User: The target is S-ribosylhomocysteine lyase, with this sequence: MSKEVIVESFELDHTIVKAPYVRLIGEETGPKGDIISNYDIRLVQPNEDSIPTAGLHTIEHLLAKLIRTRIDGMIDCSPFGCRTGFHMIMWGRHTSAKIAAVIKDSLKEIAETTTWEDVPGTTIESCGNYKDHSLFSAKEWAKLILEQGISDDAFERHVI
The starting minibinder is: MSKLEQLREEFDEFKKKRGFEGLTKIQTINAYTDGAYMAAQKVYGGEISNDKIFDIVAEVFQWLIENADNPNLAEDMLQYLHSLLEQQ

The predicted pose of the binder on its target:
């Protein structure tokens, strides 16, 4: 018999969440006491929609910069394969409300201010699929997500 | 310089910066849409609100989906974009 493996994301019931939200997945303590926190940044309702790849890719590149200008300790922020959001890893503890506020402010900058020249990593040298970008799509989805409001809770809407 | 010529010039400049070689059909539609958006903002940004420009470019995106096989796609798109912006 194969070893039973438990993956946290597969234990979430995606039919009861109400996107957009930020959810603290968990915290891990390293051998010297450092804390790593893991977040589910769900931008579109699971199984109802997904962000097109070019828009999602451009949002990924922008968030890598914009989040780091707003909060210390970001390790990584990578899109889910299903294209409904991002998995974010942080040093330290941060409330879901604080992370939701950072995401809200970052998406607002994408929607309102960001130009093509602001998108990092758009060359063949700096990106693995540099042709797959769209600033307009990134802005379109940022506006939609902001109109719906970002909750600091996955199950009961507490829009921040 | 006419507004249409300014739009063409800004679109061509974006094309140089972004690079349009070797794109798939969908990637082409996305690149053209971004070029239209950037050009419209630069040429009309002081005259038409950002929200209105965004809505106009969303119409251009839909037009590109329907007309992606046109042999003169860039020029046809720029003339359509220009006509929509001038109606404001």

Model: Every structure and every verdict on binding here comes from computed predictions, not measurements.

User: What does p.Ser49Pro do? The binder's Ser49 sits in a loop, with no lasting contact with the target.

Model: Predicted binding is essentially unchanged, so the starting design remains the parent. Pro49 makes no lasting contact either, and the loop seems to tolerate its rigid ring.

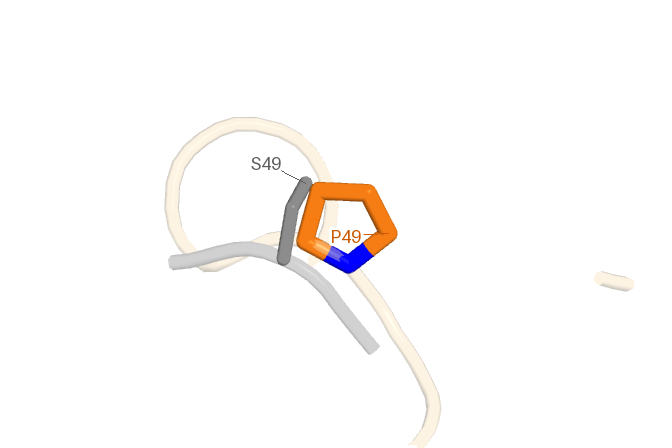
The p.Ser49Pro site has no target residue near enough to draw; close-ups show the old side chain in gray, the new in orange and target residues in blue. Only one of the repeated predictions is pictured each time, with dashes for its possible hydrogen bonds; only those that persist from model to model count as bonds in the text.

User: And p.Leu23Asn? This loop leucine rests against the target's Lys131.

Model: The mutant is predicted to bind about as tightly as the parent, which stays. Asn23 only grazes Lys131, and the binder's Arg18 loses its hydrogen bond to that lysine's backbone. Neither contact appears essential.

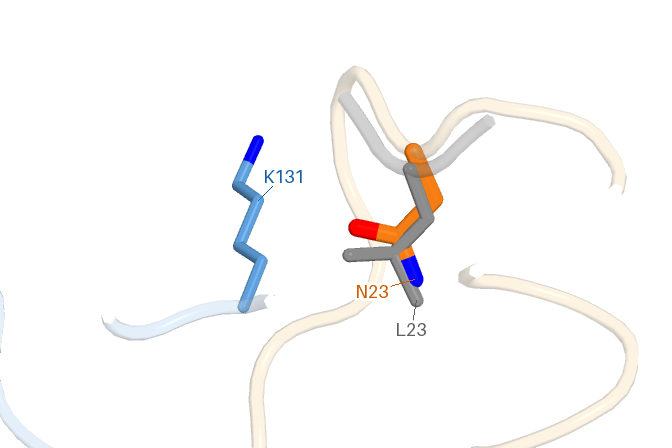
The p.Leu23Asn replacement is shown with target Lys131.

User: In helix 2, Asp34 lies against the target's Ser134 and Leu135 and hydrogen-bonds to the backbone of Leu135 and Phe136. What about p.Asp34Asn?

Model: It is predicted to destabilize the complex greatly and is dropped. Asn34 keeps those contacts, but three others go: binder Lys17's salt bridge to target Glu117, binder Arg18's hydrogen bond to the target His133 backbone, and binder Tyr37's packing on target Phe136. A charged carboxylate probably suits these backbone NH groups better than a neutral amide and helps hold the surrounding interface in register.

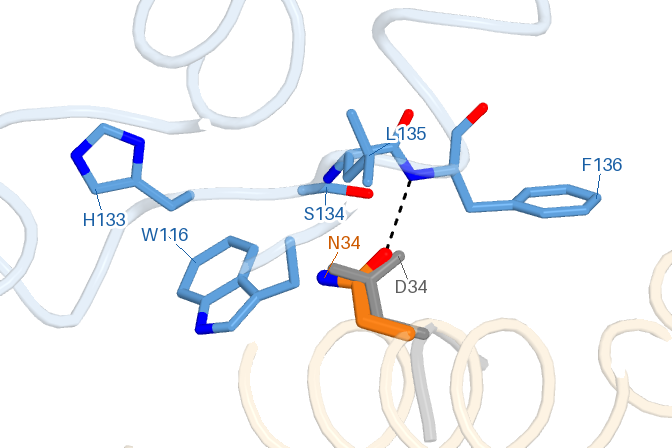
Target Trp116, His133, Ser134, Leu135 and Phe136 appear with p.Asp34Asn.

User: One turn along that helix, Met38 packs against the target's Trp116. How does p.Met38Gln fare?

Model: This is a better predicted binder and becomes the parent. Gln38 only brushes the target's Trp116 and Glu117, so the contacts don't readily explain the gain. A polar amide may suit the neighborhood of the charged glutamate better than methionine does.

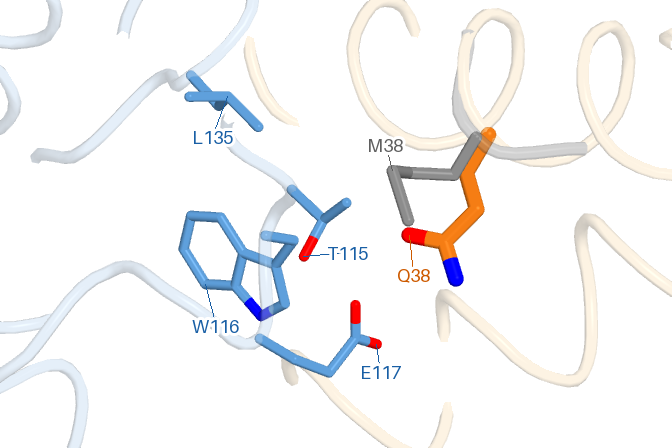
The p.Met38Gln replacement is drawn with target Thr115, Trp116, Glu117 and Leu135.

User: What happens with p.Phe54Gln? From helix 3, Phe54 touches the target's Phe136, Lys139, Glu140 and Lys143.

Model: Predicted binding is much weaker, so the parent keeps phenylalanine. Gln54 reaches only Phe136, and a new salt bridge from binder Asp51 to target Lys143 fails to compensate. The broad ring probably matters because it covers both the target's aromatic ring and the hydrocarbon stems of its charged neighbors.

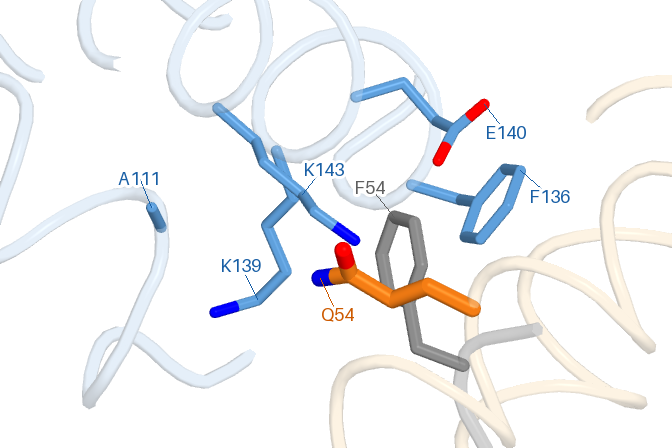
Target Ala111, Phe136, Lys139, Glu140 and Lys143 are shown around p.Phe54Gln.

User: Tyr80, in helix 4, has no consistent contact with the target. Does p.Tyr80Lys matter?

Model: It leaves the predicted stability of the complex about the same and is not carried forward. Lys80 also stays clear of the target, which likely explains why the added charge has so little effect.

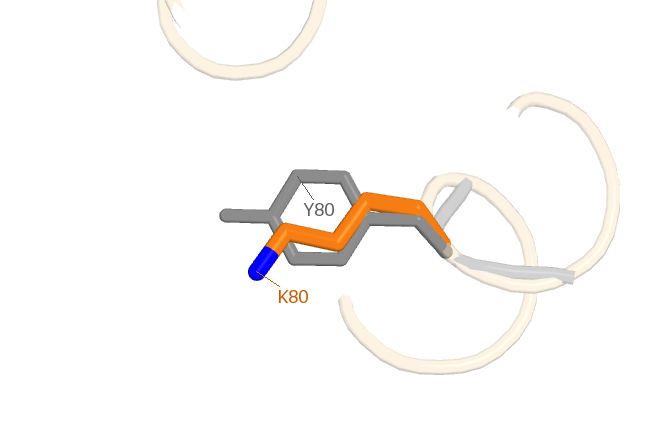
The p.Tyr80Lys site is shown with no target residue in drawing range.

User: In helix 1, Phe14 leans on the target's Trp116. What comes of p.Phe14Leu?

Model: The mutant is predicted to bind more weakly, and Phe14 stays. Leu14 still touches Trp116, while binder Arg18 loses its hydrogen bond to the target's Lys131 backbone. That bond also disappears with p.Leu23Asn at no evident cost, so the likelier cause is that leucine offers the tryptophan less surface than an aromatic ring.

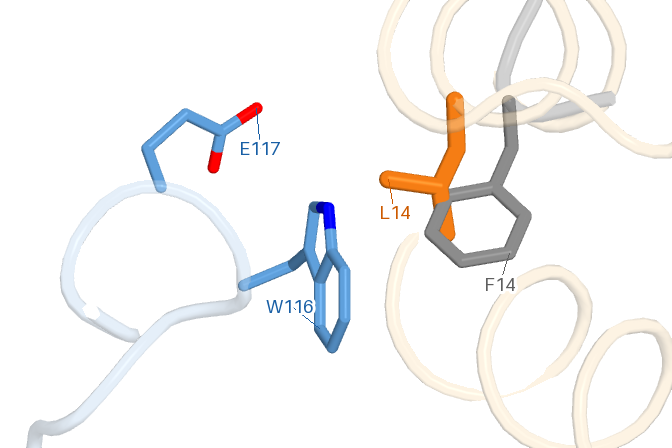
The p.Phe14Leu replacement appears with target Trp116 and Glu117.

User: How about p.Ala58Val, where a small helix 3 residue meets the target's Phe136?

Model: Predicted binding hardly moves, and the parent is unchanged. Val58 touches the same ring. There seems to be room for two more methyl groups, but little to gain from them.

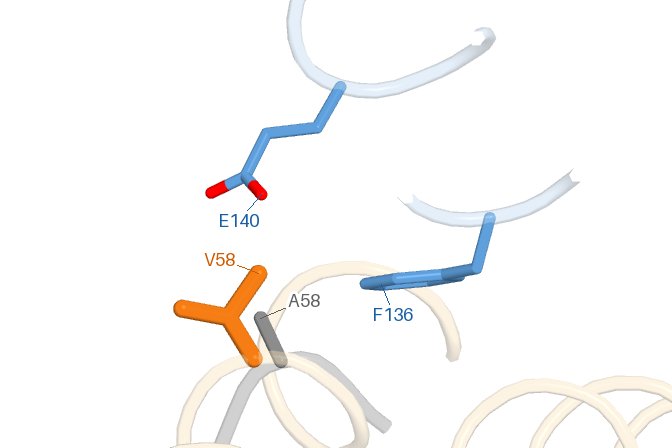
Target Phe136 and Glu140 are drawn beside p.Ala58Val.

User: Gln27, in helix 2, lies along the target's Lys131. What does p.Gln27Glu do?

Model: It is predicted to stabilize the complex, and it joins Gln38 in the new parent. Glu27 packs against Lys131 as glutamine does, with no salt bridge evident. The two side chains are nearly the same shape, so general attraction to the positive lysine is a plausible explanation.

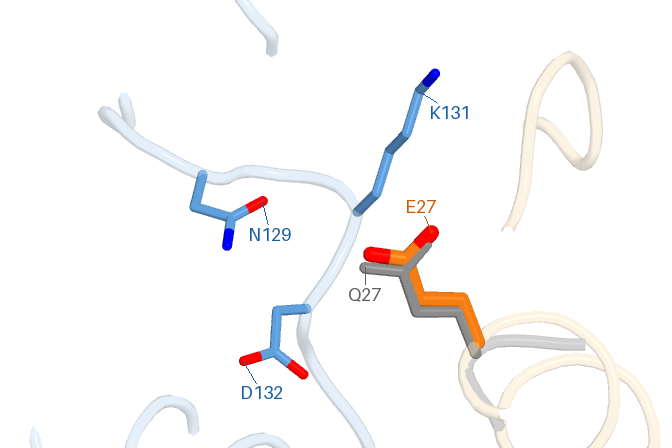
The p.Gln27Glu replacement is shown with target Asn129, Lys131 and Asp132.

User: And if that glutamate, resting on target Lys131, is changed again by p.Glu27Ser?

Model: The result is a far poorer predicted binder, so Glu27 remains. Ser27 hydrogen-bonds to the Lys131 backbone but no longer packs against the residue. Taken with glutamine, this suggests that the position needs length to lie along the lysine, with negative charge as a further benefit.

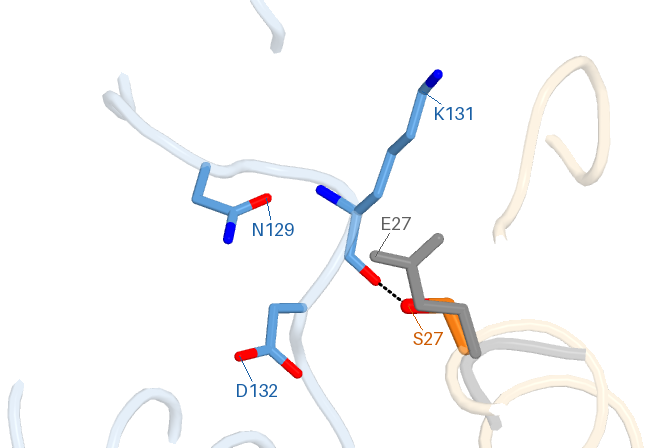
Target Asn129, Lys131 and Asp132 accompany p.Glu27Ser.

User: Nearby in helix 2, Asn30 sits against the target's Ser134. What is the effect of p.Asn30Asp?

Model: Predicted binding is weaker, and the replacement is set aside. Asp30 still touches Ser134, but its negative charge lies close to the target's Asp132. Repulsion is the likely cost: the same amide-to-acid change that helps beside a lysine hurts beside an aspartate.

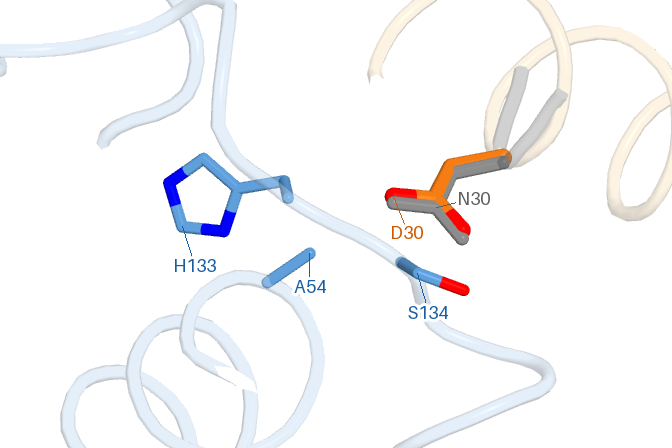
The p.Asn30Asp replacement is drawn with target Ala54, His133 and Ser134.

User: Phe61, in helix 3, makes no sustained contact with the target. What about p.Phe61Lys?

Model: The mutant is predicted to bind more tightly and takes over as the parent, keeping Glu27 and Gln38. Lys61 packs against the target's Phe136 and forms a salt bridge with its Glu140. Lysine probably fits because its flexible hydrocarbon stem can lie on the ring while its charged tip reaches the acid.

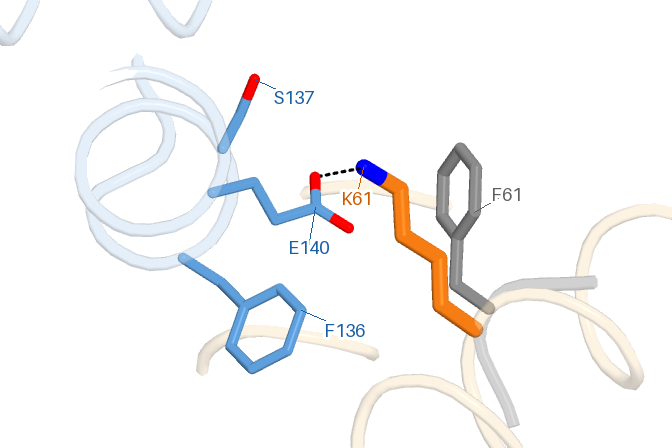
Target Phe136, Ser137 and Glu140 are shown with p.Phe61Lys.

User: Arg18, in helix 1, packs against the target's Trp116 and hydrogen-bonds to the backbone of Lys131 and His133. How does p.Arg18Glu turn out?

Model: Reversing the charge is predicted to destabilize the complex, so arginine stays. Glu18 touches Trp116 and hydrogen-bonds to it, but both backbone bonds vanish, as does the one from binder Gly22's backbone to target Lys131. Arginine can donate hydrogen bonds to backbone carbonyls and glutamate cannot, which probably loosens the hold on this target loop.

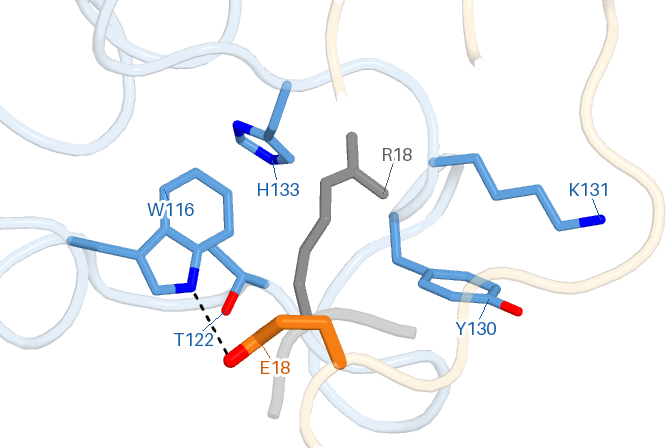
The p.Arg18Glu replacement appears with target Trp116, Thr122, Tyr130, Lys131 and His133.

User: In the current parent, Asp34 hydrogen-bonds to the target's Ser134 as well as the backbone of Leu135 and Phe136, and packs against Ser134 and Leu135. What does p.Asp34Val do?

Model: It gives a much poorer predicted binder and is not kept. The prediction settles on no reliable arrangement of the complex, so new contacts cannot be described. Valine's side chain cannot accept hydrogen bonds, and since asparagine also fares badly, the site appears to need the carboxylate itself.

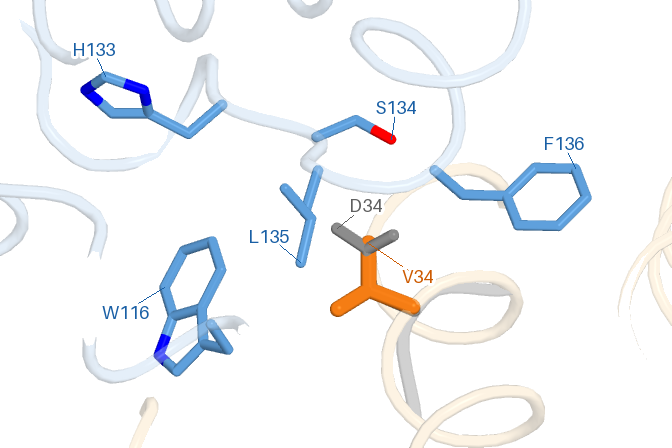
The p.Asp34Val mutant is laid onto the parent's pose, with target Trp116, His133, Ser134, Leu135 and Phe136.

User: Val57, in helix 3, touches the target's Phe136. What happens with p.Val57Ile?

Model: Predicted binding is comparable, and the parent stands. Ile57 touches Phe136, while the binder's Ala58 loses contact with it. The extra bulk may simply trade one contact for another.

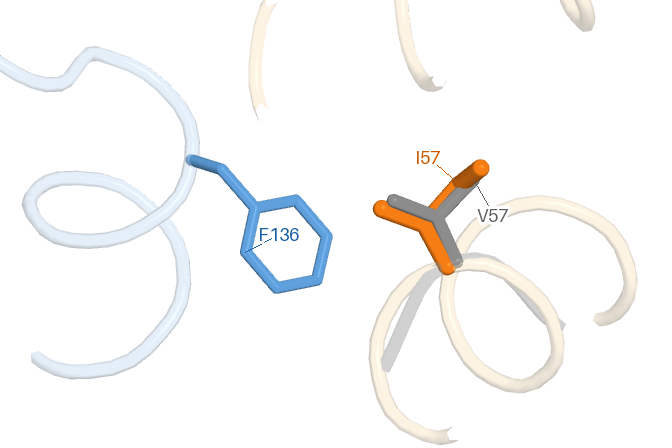
The p.Val57Ile replacement is shown with target Phe136.

User: Which design is best overall?

Model: The one carrying p.Gln27Glu/p.Met38Gln/p.Phe61Lys is predicted to bind far more tightly than the starting design, with a confidently modelled interface. In this model, binder Gln38 hydrogen-bonds to target Glu117, which may help explain its benefit.

Its sequence is: MSKLEQLREEFDEFKKKRGFEGLTKIETINAYTDGAYQAAQKVYGGEISNDKIFDIVAEVKQWLIENADNPNLAEDMLQYLHSLLEQQ

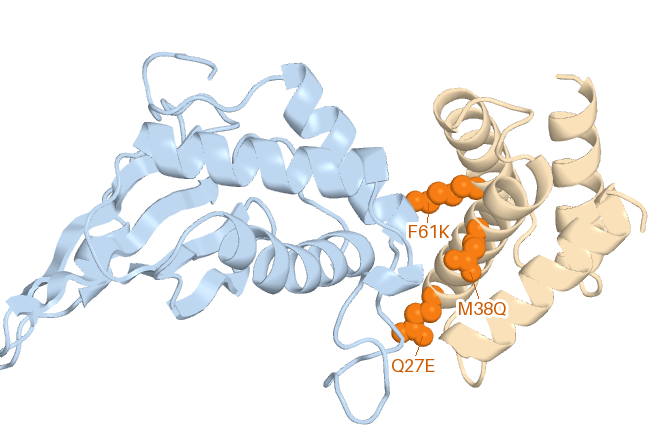
The whole final complex shows the target in pale blue, the binder in pale orange and the side chains that differ from the start as orange spheres.

User: What does this target want from a binder?

Model: The predictions favor three features most strongly: a carboxylate at binder position 34 facing the target backbone at Leu135 and Phe136, an aromatic ring at 54 spanning the target's Phe136, Lys139, Glu140 and Lys143, and a long, preferably acidic side chain at 27 along target Lys131.

Around the target's Trp116, they favor phenylalanine at binder position 14, arginine at 18 to reach the nearby loop backbone, and polar glutamine at 38 beside target Glu117. Lysine suits binder position 61, where it meets both Phe136 and Glu140 of the target. Binder positions 23, 49, 57, 58 and 80 tolerate the replacements tried, without predicted gain.

The changes to avoid in the binder, by these predictions, are removing the charge at 34, giving up the rings at 14 and 54, shortening 27 to serine, reversing the charge at 18, and placing an acid at 30 next to the target's Asp132.